# Shaping a minibinder against thiol peroxidase

The starting design is an 82-residue helical minibinder set against a thiol peroxidase from Gammaproteobacteria.

Target: MAVFTFNGNQYNTNGELPAIGTQTPKFVLTHSDLSNARLSDYAGKKVILNIFHTLDIPLCPDFEQKFHKAFEYRKDAIVLVITNDLPFAHRHLCCADVCDHVITLSMMKNRKFARDYGVLIEDGPLKGLMARSIVVVDEVGKVIFKQQVPDIVREPDYAEVLDALKD

Starting design: SNEVKELFEEGMELARKTLPKPDRIIASNRLRDGYLAAYGGKEYREEYLEDLKEGIEYFKKNLSQYPKMIKILEKMLKIAQN

The predicted pose of the binder on its target:
Amino acid sequence: MAVFTFNGNQYNTNGELPAIGTQTPKFVLTHSDLSNARLSDYAGKKVILNIFHTLDIPLCPDFEQKFHKAFEYRKDAIVLVITNDLPFAHRHLCCADVCDHVITLSMMKNRKFARDYGVLIEDGPLKGLMARSIVVVDEVGKVIFKQQVPDIVREPDYAEVLDALKD
Amino acid sequence: SNEVKELFEEGMELARKTLPKPDRIIASNRLRDGYLAAYGGKEYREEYLEDLKEGIEYFKKNLSQYPKMIKILEKMLKIAQN
Repeated sequence: MAVFTFNGNQYNTNGELPAIGTQTPKFVLTHSDLSNARLSDYAGKKVILNIFHTLDIPLCPDFEQKFHKAFEYRKDAIVLVITNDLPFAHRHLCCADVCDHVITLSMMKNRKFARDYGVLIEDGPLKGLMARSIVVVDEVGKVIFKQQVPDIVREPDYAEVLDALKD
Repeated sequence: SNEVKELFEEGMELARKTLPKPDRIIASNRLRDGYLAAYGGKEYREEYLEDLKEGIEYFKKNLSQYPKMIKILEKMLKIAQN
């Protein structure tokens, strides 16, 4: 169980992010075209699981754009933007260039992903959403980096994420 | 069938235009619960309904300045329960 803040109040998740050095939990998530996506679809690449809570995902602020654009030409790594939003709503989340460099996935029909990753919010007004988090896995699905953002509406420390990818 | 979808779209538009970001996040969460209770898989339907009910009570207690949103959520709940 982990703690985060929203509007100056503390709330709880169902667990903690997967431990570094372990195999990340399997998942089935939904592409914007309603097809299924699995971690195994990205085997052979490092995968950044960029976990957001809801439709007001700030893919457009300067450092969000800068982070995602850094993957524009990388062939060794990919970003999965994961939200509670309906797949149809993802077009409203994208700025011009950003969605061309990332894959957007939805938890649409179930909360299993959020439970398995320990990010399911269990109390308060955001119950059922995900705590803002990043998990990076290596080319075989082993966790090499994790970060839960302490204030759900703030940005992750993207410099730390990029440092983790250097090796 | 269409009615919950129309309420969802109306509620999302209202939230986008009139609610500040923290309240908009709360509203969109509850609107999604209503949509998924009506159209989502049956496995999680009761969980979405309970979260929607709790969300409506939260709005009435803490966000009562948004009566139009409360009405939309209440209509969604009534339809999704049946």

Binder helix 2 supplies most contacts, running from the target's F6 past its P125–L129 loop to L86. Helix 3 offers acidic side chains to the target's R111, R115 and K127. All structures and outcomes here come from computation, not experiment. Each trial changes the current lead, initially this design.

## Helix 2 and the loop after it

What does M12W/L36E/Y44E/E54Q do to binding? Nothing notable is predicted. W12 reaches the target's H92 and L93, and E36 trades packing on target L86 for contacts with M108 and the K109 backbone. Q54 gives up a salt bridge to target K127, so gains and losses may cancel.

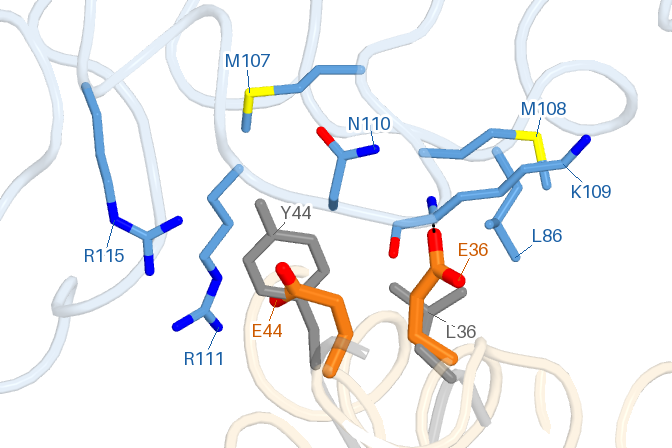
L36E and Y44E near target L86, M108, K109 and N110, with old side chains gray, new ones orange and target residues blue. The close-ups each come from a single predicted structure, whose polar contacts are dashed; the description keeps to bonds found in a majority of the models.

Does L19M/G41D leave binding better or worse? Neither, in the model. Position 19 stays off the interface, and D41 only grazes the target's K109 and N110.

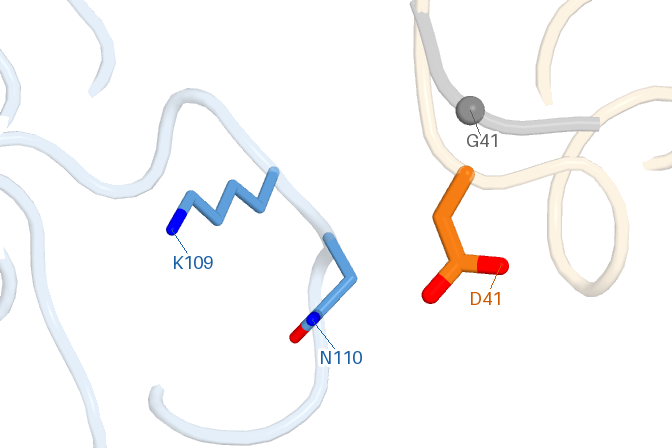
G41D beside target K109 and N110.

If N29H/R32L/Y44M/Y48F were built, would it beat the current lead? Probably not; it is predicted to fall far short, with no reliable placement on the target. It removes N29's hydrogen bonds to the target's P125 and K127 backbone and R32's salt bridge to target D85, but no single change can be blamed.

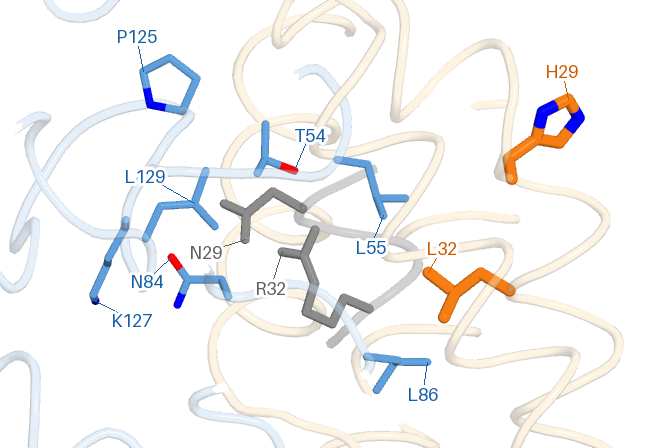
R32L and N29H near target N84, P125 and K127, with the variant laid onto the earlier design's pose.

Does M12P/R24Q/S28N/N29Y tend to improve or spoil binding? It is expected to spoil it. Q24 loses the salt bridge to target D56, and bulky Y29 bonds to the target's backbone at G128 instead of P125 and K127. Proline may also disturb helix 1.

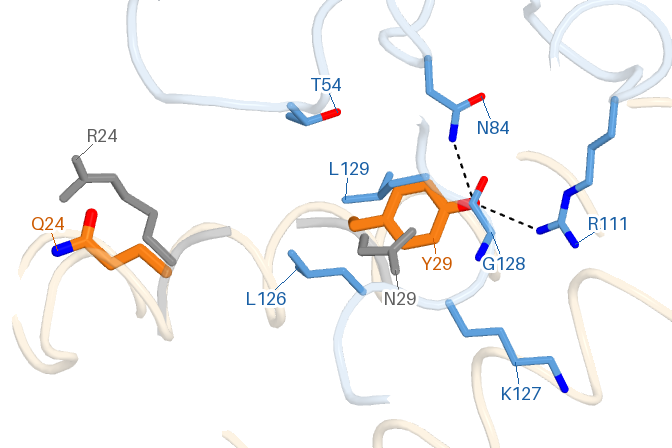
N29Y and R24Q with target T54, N84, G128 and L129.

What does G41P/S64P do to binding? Predicted binding holds steady. Both prolines sit in loops, where P41 brushes target M108 and P64 makes no lasting contact. Elsewhere, N29 gains bonds to target K109 while D33 loses its salt bridge to target R111.

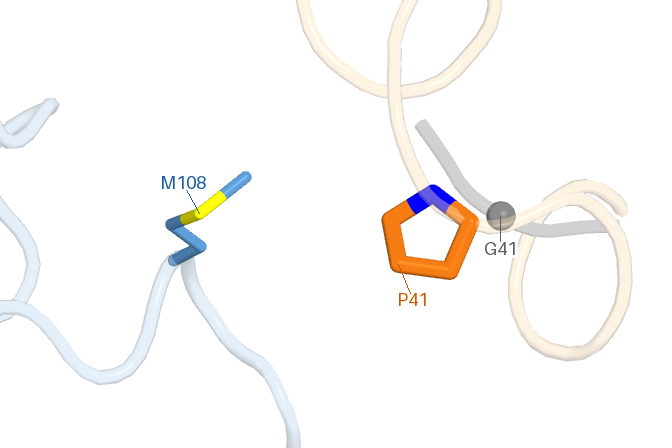
G41P beside target M108.

Is binding better or worse with M12N/R30Y/Y35V/Y58T? Much worse, by prediction, with no dependable binding position. Smaller side chains replace the tyrosines resting on target L86 and P125, and the arginine bonded to the target's K127 backbone goes too. Any of these could matter.

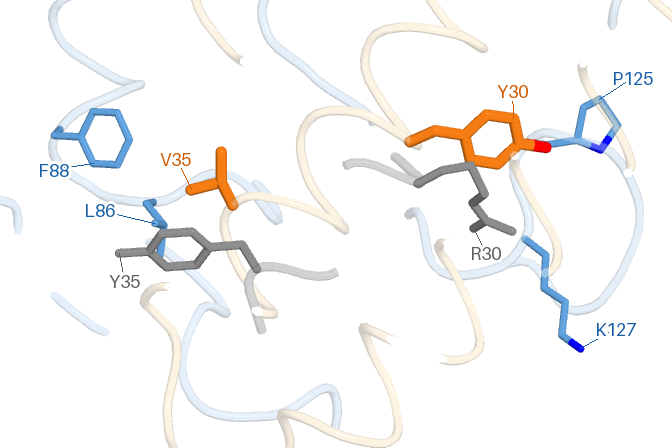
Y35V and R30Y near target L86, F88, P125 and K127.

## The tip of helix 2 and the target's basic patch

Would P22Y/E47S, once built, outdo the current lead? Probably not; they are modelled as even. Y22 keeps contact with the target's F6 and N7 and adds V153, perhaps offsetting E47's lost salt bridges to target R111 and R115.

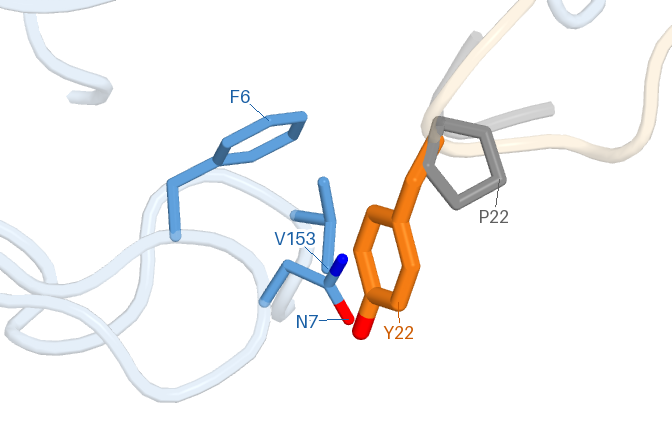
P22Y with target F6, N7 and V153.

Does P22Q/E47A help or harm binding? The prediction is that it harms it. The same salt bridges go, but Q22 reaches only target F6 and N7, plausibly leaving the loss uncompensated.

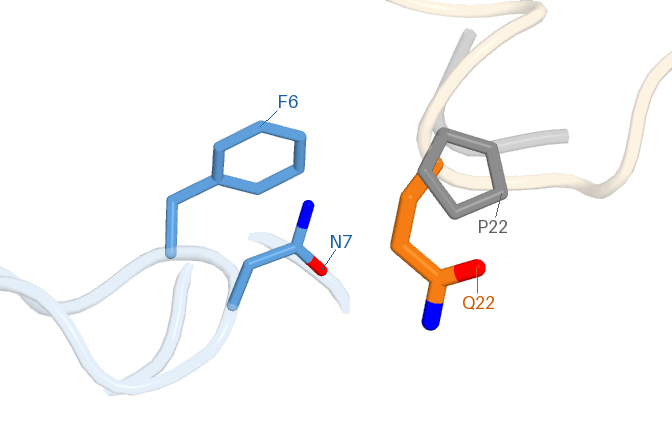
P22Q with target F6 and N7.

What does Y44I/Y48R do to binding? It strengthens predicted binding, and this variant becomes the current lead. Y44 lay against target N110, whereas I44 spans K109, N110 and R111. R48 replaces packing on target R111 with hydrogen bonds to N84 and the M107 backbone. Together these gains seem to outweigh putting two arginines close together.

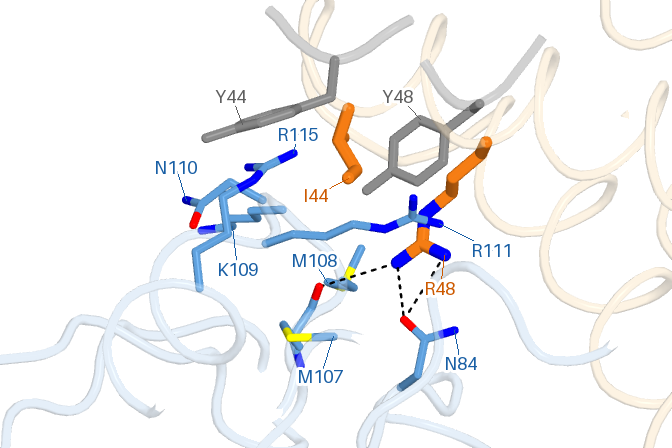
Y48R and Y44I with target N84, M107, K109, N110 and R111.

## The middle of the interface

Does R24Q/R30E/L36R/Y39R leave binding better or worse? Far worse in the model, which cannot place it with confidence. R30's hydrogen bonds to the target's P125 and K127 backbone are given up, and glutamate cannot donate replacements. The new arginines also bring charge toward the target's nonpolar L86 and M108, probably a poor match.

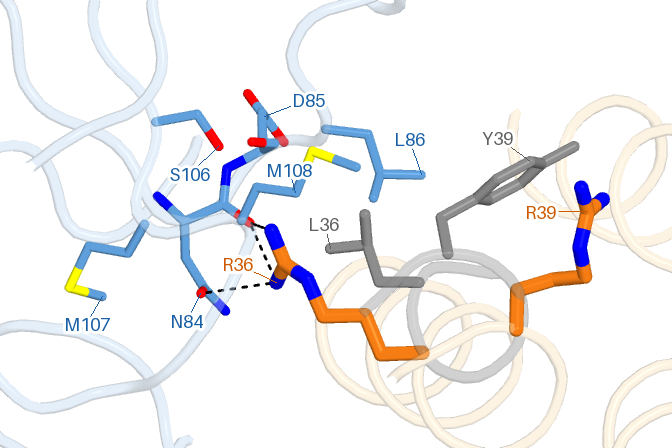
L36R and Y39R near target D85, L86 and M108.

Assuming S28N/R32T were made, would it beat the current lead? Most likely, the model says, and it takes over. N28 hydrogen-bonds to target D56, which serine hardly reached. T32 surrenders arginine's links to target T54 and D85 and rests on L86. The shorter side chain may let helix 1 settle in, since binder K5 and F8 now meet target F88.

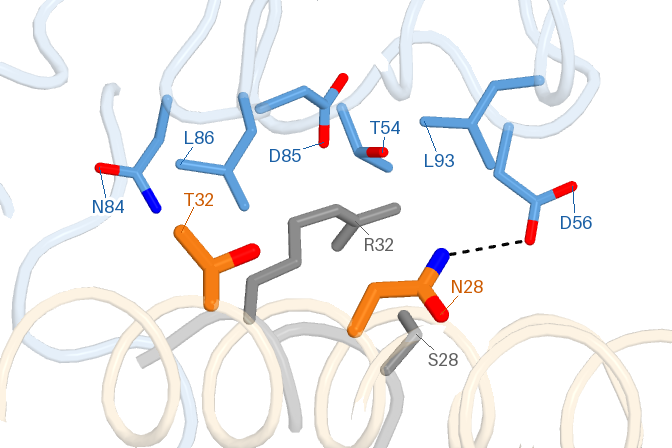
R32T and S28N with target T54, D56, D85 and L86.

Does N29E/E54L tend to improve or spoil binding? It spoils predicted binding. E29 gains a salt bridge to target R111 and a hydrogen bond to N84, but loses the bond to the K127 backbone. L54 cannot pair with that lysine's charge, and N28 lets go of target D56. A new salt bridge apparently does not cover these losses.

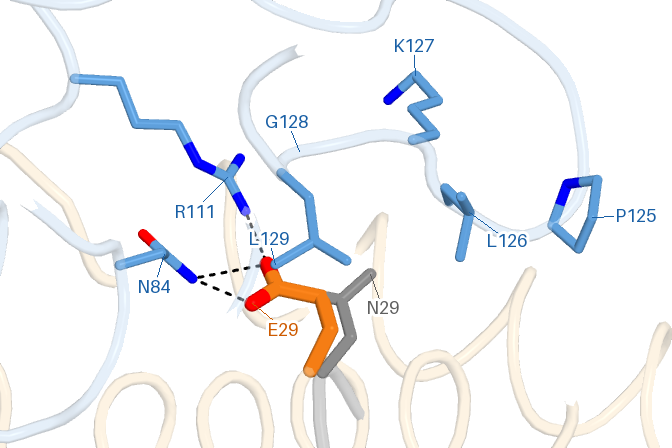
N29E with target N84, R111, K127 and L129.

What does R24L/Y35H do to binding? It weakens it sharply in the model. L24 drops the salt bridge to target D56, and N28 loses its bond there. H35 still touches target L86 and F88, but binder F8 slips off L86, suggesting that the smaller, more polar ring supports this cluster less well.

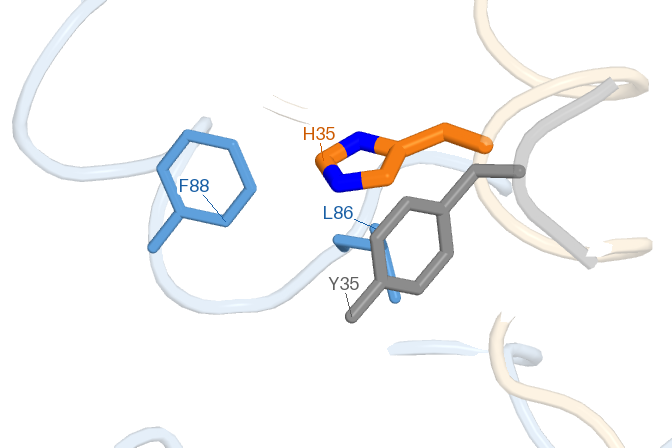
Y35H with target L86 and F88.

## Helix 1 and the flanking contacts

Is binding better or worse with K5E/I25Y/D33E/E47L? The computed result is far worse. Y25 touches more of the target than isoleucine did, adding F6, T54, D56 and V153, and E33 keeps the salt bridge to target R111. However, E5 leaves target F88 and L47 loses its pairing with R111. Extra contact need not mean better fit.

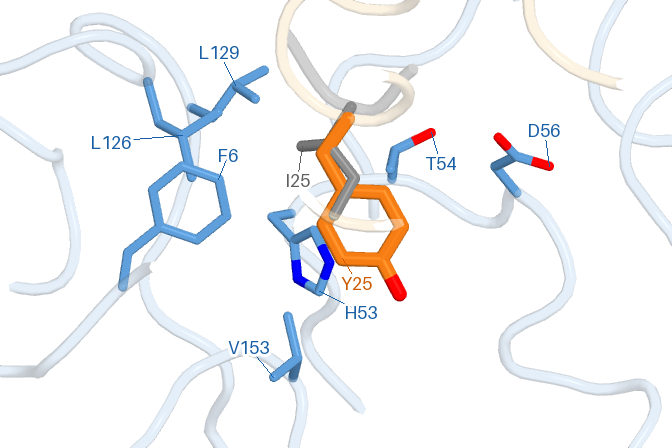
I25Y with target F6, H53, T54, D56 and V153.

Would a built F8L/N28I/R30Q/E47Y surpass the current lead? Probably not; it is expected to trail by a wide margin. L8 retains target F88 but loses L86 and A89. The other changes remove hydrogen bonds to the target's D56 and its P125 and K127 backbone, plus a salt bridge to R111, so the cost may be shared.

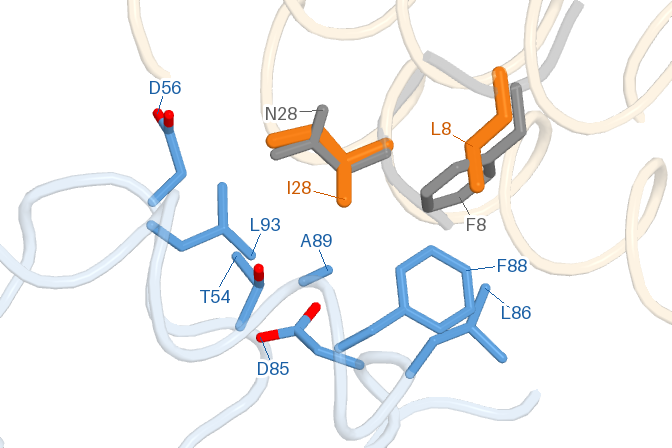
F8L and N28I with target D56, L86, F88 and A89.

Does F8I/L36F/E47L/R48K help or harm binding? It is predicted to harm it. F36 keeps leucine's partners, target L86 and M108, but I8 holds only target F88 and L47 leaves R111. K48 remains near that arginine's positive charge without the hydrogen bond to target N84 that may have paid for it.

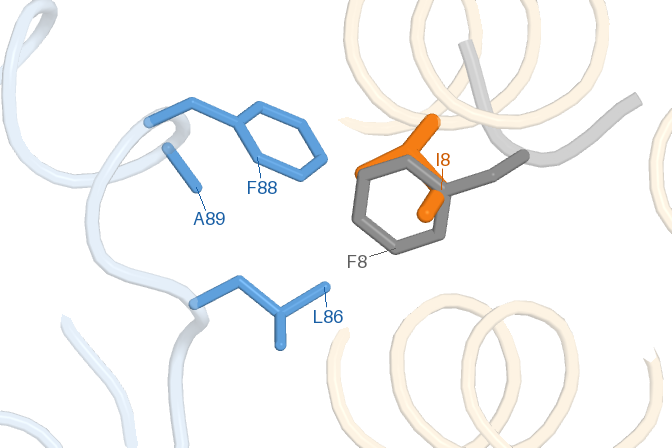
F8I with target L86, F88 and A89.

What does I26Q/N29D do to binding? It greatly weakens modelled binding. Q26 puts a polar amide against the target's nonpolar F6, P125 and L126. D29 resembles asparagine in shape but lacks its hydrogen-bond donor, and it trades the target's K127 backbone for N84. Either mismatch could contribute.

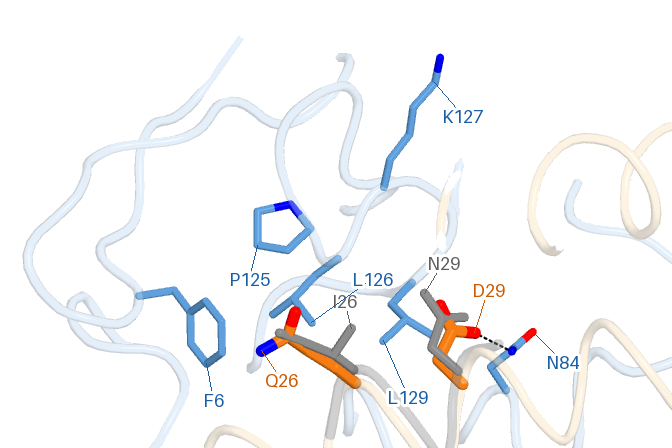
N29D and I26Q with target F6, N84, P125 and K127.

Does F8Y/K21A/P22N/R24L leave binding better or worse? Better, by prediction, making this the current lead. Y8 keeps an aromatic ring on target L86 and F88, A21 settles against target P58, and N22 adds a hydrogen bond to target N7. L24 lies against target D56 without a salt bridge, while N28 keeps its bond there. R24L is therefore tolerable in this company, which casts suspicion on Y35H in the earlier pairing.

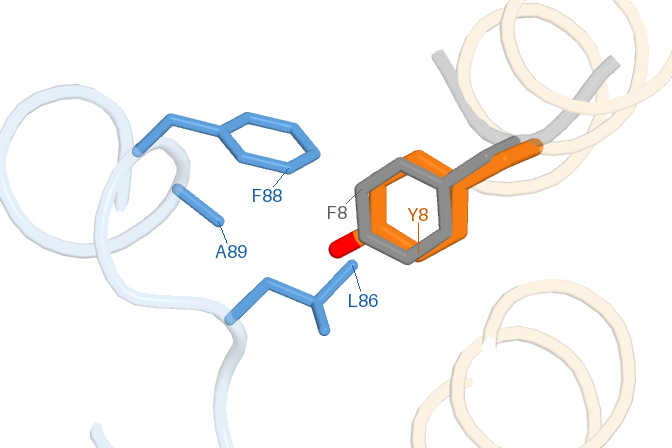
F8Y with target L86, F88 and A89.

## The whole interface

The best design carries F8Y/K21A/P22N/R24L/S28N/R32T/Y44I/Y48R. Its interface is confidently modelled, and its predicted binding is far better than the starting design's.

Final design: SNEVKELYEEGMELARKTLPANDLIIANNRLTDGYLAAYGGKEIREERLEDLKEGIEYFKKNLSQYPKMIKILEKMLKIAQN

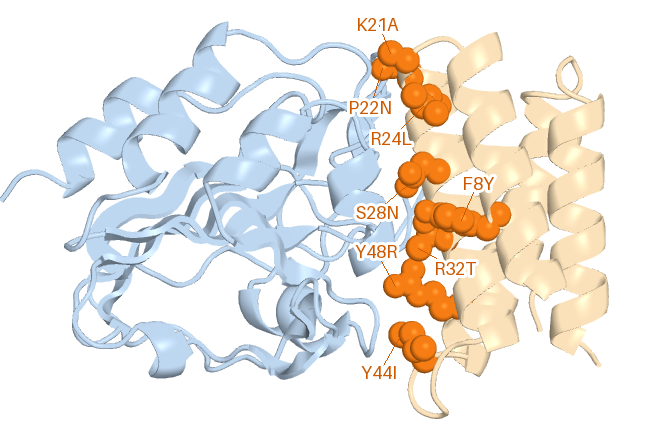
The final complex, with the target pale blue, the binder pale orange and side chains that differ from the start as orange spheres.

Because changes came in groups, each position's role is inferred. Over the target's L86, F88 and M108, the predictions favor aromatic rings at binder positions 8 and 35, a compact threonine at 32 and leucine at 36. They favor isoleucines at 25 and 26, against the target's H53, F6 and P125.

Hydrogen-bond donors suit the polar sites: binder N22 for target N7, N28 for target D56, N29 and R30 for the target's K127 backbone, and R48 for target N84. Binder I44 covers the target's K109 and N110, while acids at 33, 47, 51 and 54 meet its R111, R115 and K127.

The predictions argue against replacing binder N29 or R30, shrinking the rings at 8 or 35, or removing the acid at 47 without a gain elsewhere.